# Designing an antibody against the helical face of an MpsC domain

An arginine sits near the middle of this site, on a target helix, and both chains of the antibody meet it. Its long, positively charged side chain is surrounded by other charged residues and by a few greasy ones, so a binder here has to satisfy both kinds of neighbour.

The target is the Na+-translocating membrane potential-generating system MpsC domain-containing protein from Bacillales, and the sequence shown may be one domain of it. The binder is an antibody Fv, a heavy variable domain (prefix H:) paired with a light one (prefix L:). Every structure and every effect on binding described here was computed; none was measured at the bench.

Target sequence: MEKSIQSELSSYIGRLFRDNFGKGPASVYVSIKADYVVIHLRDFLAPMERVLVSKHQNLMVEETRDLLMEELLPDIKATLRVRLDTEIDELYYDWSLSNRSGIILARINANELKEEDDYPEKDNVHEPFAE

Starting design: VH: QVQLVQSGAEVKKPGASVKVSCKASGYTFILLNFSWVRQAPGQGLEWMGVILAGGITEYAQKLQGRVTMTTDTSTSTAYMELRSLRSDDTAVYYCARSKVLGLDVWGQGTTVTVSS VL: DIQMTQSPSSLSASVGDRVTITCRASEDIFSFFSWYQQKPGKAPKLLIYAASILQTGVPSRFSGSGSGTDFTLTISSLQPEDFATYYCQQTYDGMTFGQGTKLEIK

Computed backbone of the complex, before any changes:
């Protein structure tokens, strides 16, 4: 069975987090739908970060994660662009420490995918309007 | 633009240790991961190990027990120490910025010669 | 340890030739794979990462392909400055290199 692009991206993100934050997430779920790639991370806090969270220092953990994430975004963007063969218009991330989760959200330009094929019905739109 | 500048050449006797330094500039040091790679004369590249920004290390199996990699954030310097030197440890030693998908910035190399 | 078997060990080619170098991993490494160029007396230079992504500043005559276990570096029209030794590397578990391919220009 050939491995999926979702599986490859999950492995990449998991390793990226392990190497740069000291601990990889327990799970990485990748969903690719229409104009979006959603990367959902679970249980990614490193031991030191768990100590800080237990002492109510959530903002410090989030600020540190944001700083490090900003350095990783160019690589993540380049990898997504090549593997999905599309431009990445926007890339967002955020953390929910109370839910032990994080998200990376990429808005892709699905209309510019290089795998252009004939569409079965491109002529059917008789919409009147406005050009 | 990350720059990696390594310490100068070393000549050692068998049984000694060597510690090579790699000073980083042009980037936030605490965010850098470093691989060390060596190349014996006329031979290919041999990955020795990596030290991650959090201090976790991973060493090549062949060198486990003889190598130690550390960093000093106050001087923006990574170190590789190889102990119990043998003549076949004669090589050029490189540090490189380590990313998940490759080694994109390299130091100039440090020649270590081990001879009796 | 993941072993990387690079082939050929050396080759000679003329300027303008298309050159292909291959590398095989001992296990599935997805695209956790890179190519390096090294000229005598110099540090290696990253050419391609993630199997197919060209590093900034590398000429477009270089290309990489493959995933899983089989990978290929192609130079579409060999230039005199491409005389070098080329190394593959896996980055999936540790970072082991292939043995190298020395490219000599006739």
């Amino acid at each position: 069975m050939e491995k999926s692009i979702q599986s490859e991206l999950s492995s990449y993100i998991g390793r990226l987090f392990r190497d740069n934050f000291g601990k990889g997430p327990a799970s990485v779920y990748v969903s690719i739908k229409a104009d979006y790639v959603v990367i959902h991370l679970r249980d990614f806090l490193a031991p030191m970060e768990r100590v800080l969270v237990s002492k109510h220092q959530n903002l410090m953990v989030e600020e540190t994660r944001d700083l490090l994430m900003e350095e990783l975004l160019p690589d993540i963007k380049a990898t997504l662009r090549v593997r999905l063969d599309t431009e990445i218009d926007e890339l967002y991330y955020d953390w929910s420490l109370s839910n032990r989760s994080g998200i990376i959200l990429a808005r892709i330009n699905a209309n510019e995918l290089k795998e252009e094929d004939d569409y079965p019905e491109k002529d059917n739109v008789h919409e009147p309007f406005a050009e | 633009q990350v720059q990696l500048v390594q310490s100068g050449a070393e000549v050692k006797k068998p049984g000694a240790s060597v510690k090579v330094s790699c000073k980083a500039s042009g980037y936030t040091f605490i965010l850098l991961n470093f691989s060390w790679v060596r190349q014996a004369p006329g031979q290919g590249l041999e990955w020795m190990g990596v030290i991650l920004a959090g201090g976790i290390t991973e060493y090549a199996q062949k060198l486990q027990g003889r190598v130690t990699m550390t960093t000093d954030t106050s001087t923006s310097t990574a170190y590789m120490e190889l102990r119990s030197l043998r003549s076949d440890d004669t090589a050029v030693y490189y540090c490189a910025r380590s990313k998940v998908l490759g080694l994109d910035v390299w130091g100039q190399g440090t020649t270590v010669t081990v001879s009796s | 340890d993941i072993q990387m078997t690079q082939s050929p060990s050396s080759l000679s080619a003329s300027v303008g030739d298309r050159v292909t170098i291959t590398c095989r991993a001992s296990e599935d490494i997805f695209s956790f794979f890179s190519w390096y160029q090294q000229k005598p007396g110099k540090a290696p230079k990253l050419l391609i990462y993630a199997a197919s992504i060209l590093q900034t500043g590398v000429p477009s005559r270089f290309s990489g392909s493959g995933s899983g276990t089989d990978f290929t570096l192609t130079i579409s029209s060999l230039q005199p400055e491409d005389f070098a030794t080329y190394y593959c590397q896996q980055t999936y578990d540790g970072m082991t290199f292939g043995q190298g391919t020395k490219l000599e220009i006739k």

Antibody residues are numbered sequentially along each chain. Residues without a prefix belong to the target.

The central arginine is Arg15. In the starting model, the backbones of L:Thr91 and L:Tyr92 hydrogen-bonded to it, and H:Val100 packed against it. Around it, H:Lys99 paired with Asp75, H:Glu58 with Arg18 and L:Asp28 with Lys3. Each candidate below changed the parent sequence, meaning the best design up to that point.

## H: leucine 31 to arginine

This candidate put arginine at heavy-chain position 31, in CDR-H1, and the modelled interaction got much weaker. In the parent sequence, H:Leu31 packed on Leu68 and Glu71. The model did not settle on a reliable placement for H:Arg31, so its new contacts can't be read. A likely reason is that a charged side chain is a poor partner for greasy Leu68, even with acidic Glu71 close by. The parent sequence stayed as it was.

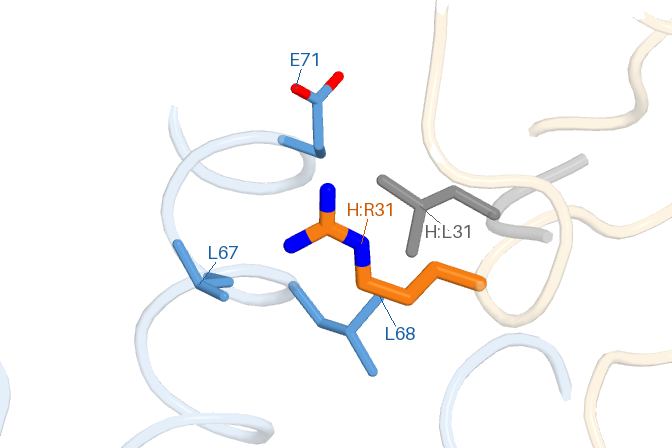
Close-up of H: leucine 31 to arginine with target residues Leu67, Leu68 and Glu71; the old side chain is gray, the new one orange and the target's residues blue. Throughout, dashed lines are the polar contacts of just the one model drawn; some don't hold up in repeat predictions, and the text doesn't count them.

## L: tyrosine 92 to valine

Here a large aromatic residue in CDR-L3 became a small aliphatic one. The modelled interaction got weaker, and the edit was dropped. Residue 92 hydrogen-bonded to Arg15 through its own backbone both before and after, so that contact was not what changed. H:Lys99 no longer packed on Asp75 in the new model, but the contacts don't establish why the prediction fell.

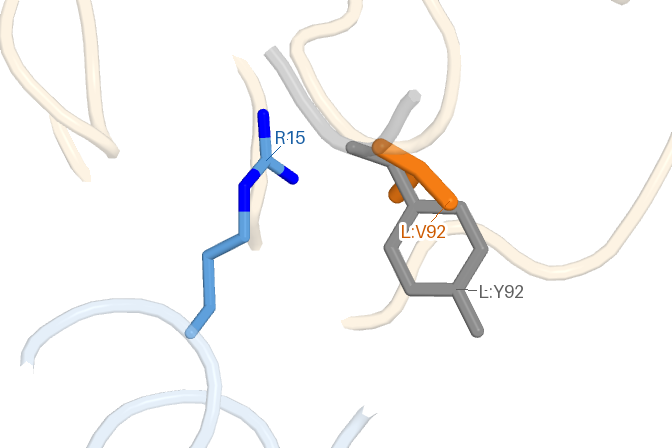
Close-up of L: tyrosine 92 to valine, with target residue Arg15.

## L: aspartate 28 to tryptophan

This edit, in CDR-L1, replaced a small acid with the largest aromatic side chain, and the modelled interaction got stronger. L:Asp28 had packed on Lys3 and formed a salt bridge with it. L:Trp28 gave up the salt bridge and packed on both Met1 and Lys3. The broad aromatic surface probably covers this end of the target better than a short acid can. The gain came even though H:Lys99 again lost its packing on Asp75. L:Trp28 was carried forward into the parent sequence.

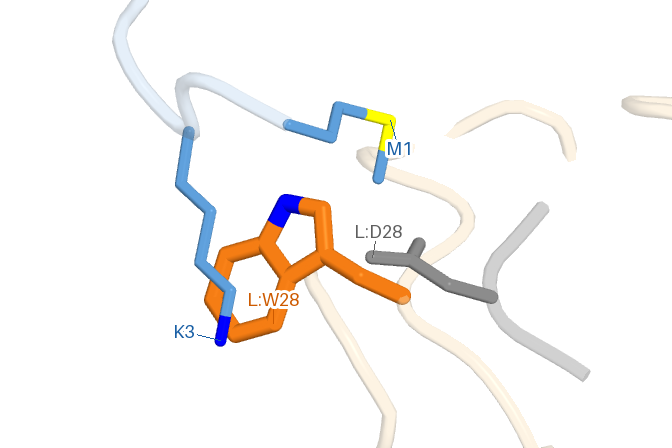
Close-up of L: aspartate 28 to tryptophan, with target residues Met1 and Lys3.

## L: serine 31 to tyrosine

With tyrosine in place of serine at light-chain position 31, also in CDR-L1, the modelled interaction got much weaker. L:Ser31 had hydrogen-bonded to Glu8 through its backbone and to Arg83 through its side chain, while also packing on Arg83. No dependable position emerged for L:Tyr31. The inference is one of size: a bulky ring may not fit where a small serine sat between two charged residues. The serine was kept.

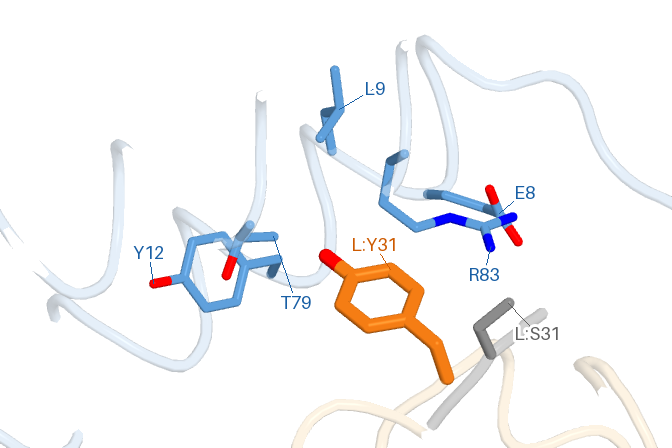
Close-up of L: serine 31 to tyrosine, with target residues Glu8, Leu9, Tyr12, Thr79 and Arg83.

## H: glutamate 58 to leucine

This candidate removed a negative charge from CDR-H2, and the modelled interaction got weaker. The listed contacts hardly differ: in this comparison, both H:Glu58 and H:Leu58 made only marginal contact with Arg18. Losing an acid near a basic arginine is a plausible cause, since opposite charges can attract without close packing. H:Glu58 remained.

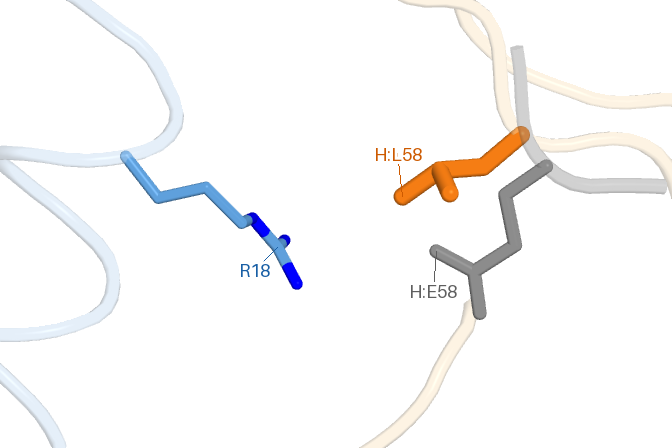
Close-up of H: glutamate 58 to leucine, with target residue Arg18.

## H: leucine 31 to isoleucine

Position 31 of the heavy chain came up again, this time with a swap between two greasy residues of equal size, and the modelled interaction got stronger. H:Leu31 had packed on Leu68. H:Ile31 packed on Leu68 and Asn20, and its backbone hydrogen-bonded to Glu71. Nearby, H:Phe29 now packed on Glu71 and H:Ile30 on Leu67 and Leu68, while H:Tyr27 and H:Asn33 lost hydrogen bonds to Glu71 and to the backbone of Asp19. Isoleucine keeps the site greasy but is branched closer to the backbone, which may suit this surface better. H:Ile31 joined L:Trp28 in the parent sequence.

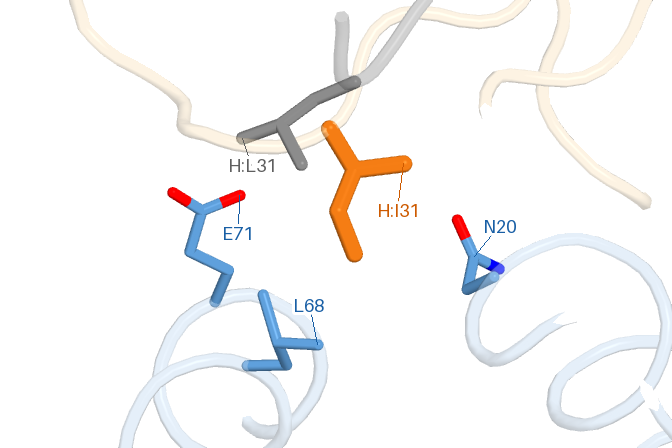
Close-up of H: leucine 31 to isoleucine, with target residues Asn20, Leu68 and Glu71.

## L: aspartate 93 to arginine

This edit reversed a charge in CDR-L3, and the modelled interaction was essentially unchanged. L:Asp93 had made only a glancing contact with Arg15, and L:Arg93 made no lasting contact with the target. With so little touching there, there was probably little to gain or lose. H:Ile30 did lose its contacts with Glu71, without a visible cost. The edit was not carried forward.

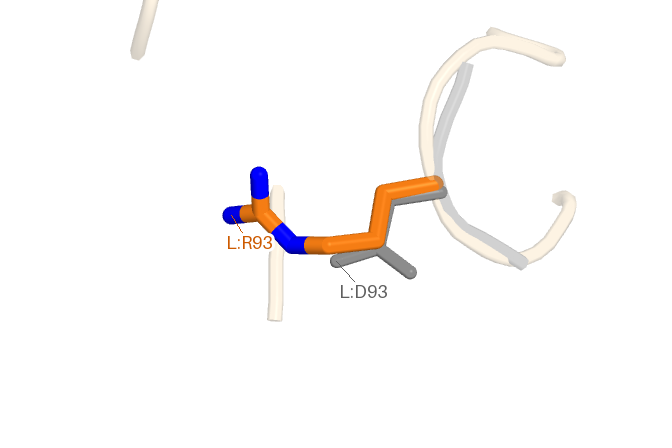
Close-up of L: aspartate 93 to arginine, where no target residue is close enough to be drawn.

## L: serine 31 to glutamate

Glutamate at light-chain position 31 made the modelled interaction much weaker. L:Ser31 had hydrogen-bonded to both Glu8 and Arg83. L:Glu31 did gain a salt bridge with Arg83, but it also set its negative charge close to that of Glu8. Repulsion between the two acids probably outweighed the new pairing. L:Phe30 also lost its packing on Met1 and Lys3. Serine stayed in place.

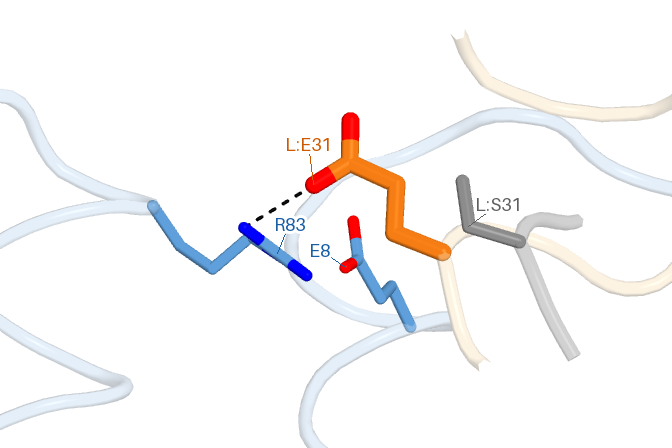
Close-up of L: serine 31 to glutamate, with target residues Glu8 and Arg83.

## H: valine 100 to leucine

Adding a single carbon to this CDR-H3 side chain left the modelled interaction weaker. H:Val100 and H:Leu100 both packed on Tyr12, Arg15 and Leu16, so the contacts don't explain the drop. The parent sequence kept its valine.

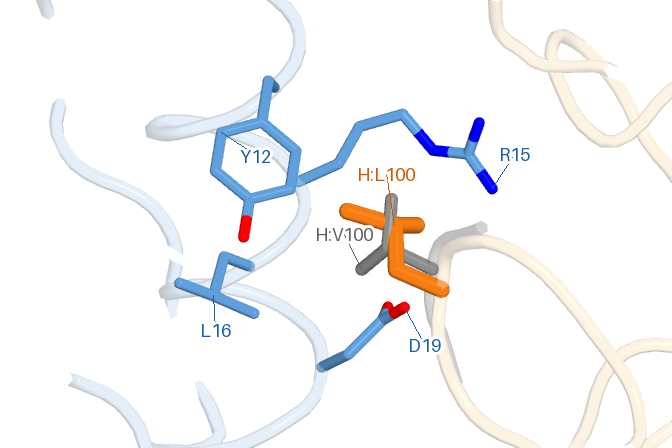
Close-up of H: valine 100 to leucine, with target residues Tyr12, Arg15, Leu16 and Asp19.

## H: glutamate 58 to methionine

A second uncharged replacement at heavy-chain position 58 made the modelled interaction much weaker. In this comparison H:Glu58 formed a clear salt bridge with Arg18, whereas H:Met58 only grazed it. The lost charge pairing is the likely reason. CDR-H1 also shifted: H:Tyr27 and H:Asn33 regained hydrogen bonds, while H:Phe29 and H:Ile30 lost packing. Glutamate was retained.

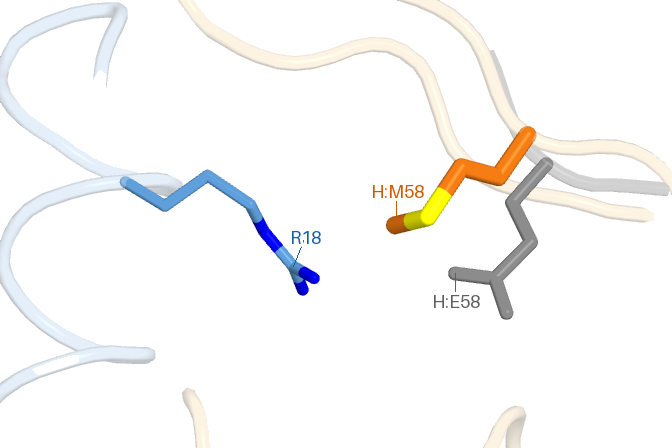
Close-up of H: glutamate 58 to methionine, with target residue Arg18.

## H: isoleucine 30 to valine

Trimming one carbon from this CDR-H1 residue left the modelled interaction about the same. H:Ile30 had packed on Leu67, Leu68 and Glu71, with a backbone hydrogen bond to Glu71; H:Val30 kept only a slight touch on Glu71. H:Asn33 gained a hydrogen bond to the backbone of Asp19, which may have offset the loss. The parent sequence was unchanged.

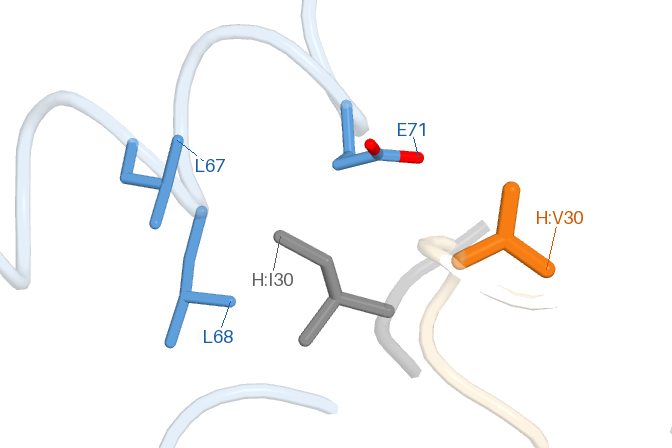
Close-up of H: isoleucine 30 to valine, with target residues Leu67, Leu68 and Glu71.

## L: tryptophan 28 to glutamate

This candidate replaced the tryptophan carried forward earlier with an acid, and the modelled interaction got weaker. L:Trp28 had packed on Lys3, while L:Glu28 held no stable contact with the target. Opposite charge to Lys3 apparently did not make up for the lost aromatic surface. Tryptophan stayed.

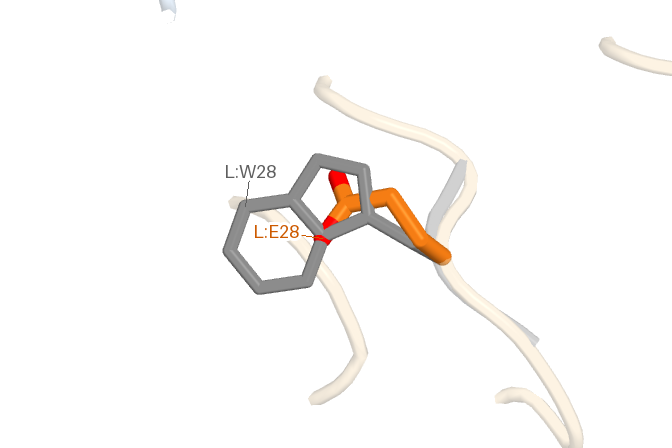
Close-up of L: tryptophan 28 to glutamate, with the old binder laid onto the new pose and no target residue close enough to be drawn.

## L: tryptophan 28 to aspartate

This edit restored the starting residue at light-chain position 28, now alongside H:Ile31, and the modelled interaction got much weaker. L:Asp28 just brushed Lys3, where L:Trp28 had packed on it. L:Ala50 and L:Ser52 gained hydrogen bonds to Arg83, but L:Phe30 lost packing on Met1 and Ser7. Again, the small acid probably covers too little surface. L:Trp28 was kept.

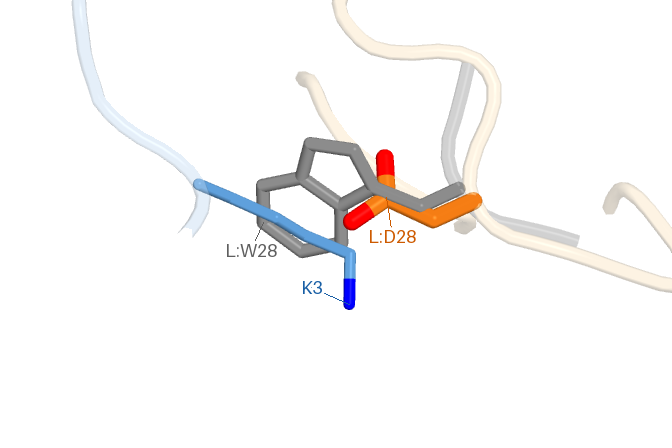
Close-up of L: tryptophan 28 to aspartate, with target residue Lys3.

## H: lysine 99 to tyrosine

Swapping this CDR-H3 lysine for tyrosine made the modelled interaction much weaker. H:Lys99 had formed a salt bridge with Asp75; H:Tyr99 still packed on Asp75 but carried no charge to pair with it. That missing pairing is the simplest explanation, though H:Ile30 and L:Ser31 also lost contacts. Lysine remained.

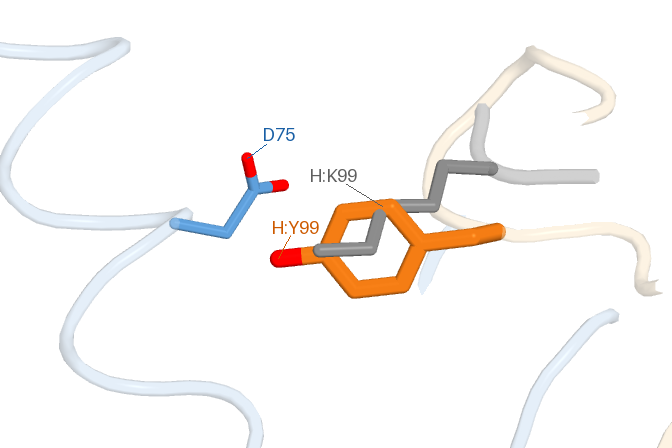
Close-up of H: lysine 99 to tyrosine, with target residue Asp75.

## The final design

The best design overall carried two edits, L: aspartate 28 to tryptophan and H: leucine 31 to isoleucine. Its modelled interaction was much stronger than that of the starting design, and the model gave its interface moderate confidence.

Final design: VH: QVQLVQSGAEVKKPGASVKVSCKASGYTFIILNFSWVRQAPGQGLEWMGVILAGGITEYAQKLQGRVTMTTDTSTSTAYMELRSLRSDDTAVYYCARSKVLGLDVWGQGTTVTVSS VL: DIQMTQSPSSLSASVGDRVTITCRASEWIFSFFSWYQQKPGKAPKLLIYAASILQTGVPSRFSGSGSGTDFTLTISSLQPEDFATYYCQQTYDGMTFGQGTKLEIK

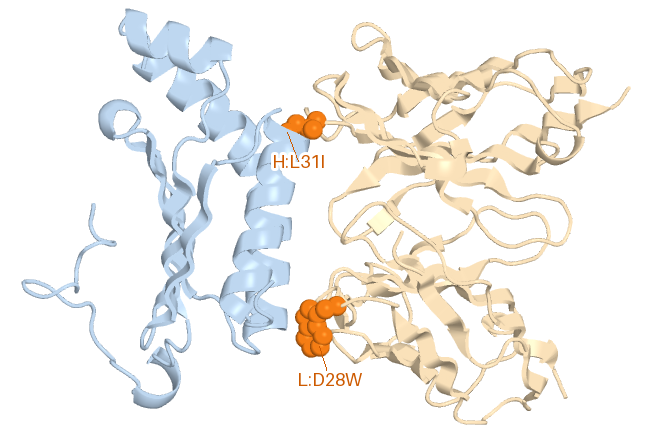
The whole final complex, with the target in pale blue, the binder in pale orange and the side chains that differ from the start as orange spheres.

## What this target wants from a binder

The predictions favor matching charges at the heavy chain's polar contacts: an acid at H:58 facing Arg18, and a lysine at H:99 facing Asp75. Uncharged replacements at either position were predicted to cost binding. At H:31, beside Leu68, they favor a greasy side chain, with isoleucine ahead of leucine and arginine far behind. H:100 favors valine over leucine, for reasons the contacts don't show.

On the light chain, position 28 favors the broad surface of tryptophan over either acid, despite Lys3 nearby. Position 31 favors small, polar serine between Glu8 and Arg83; both a bulky ring and an added negative charge are best avoided. Tyrosine is favored over valine at L:92, although its backbone contact with Arg15 survived the change. H:30 and L:93 tolerated the one edit tried at each, so they look like freer positions.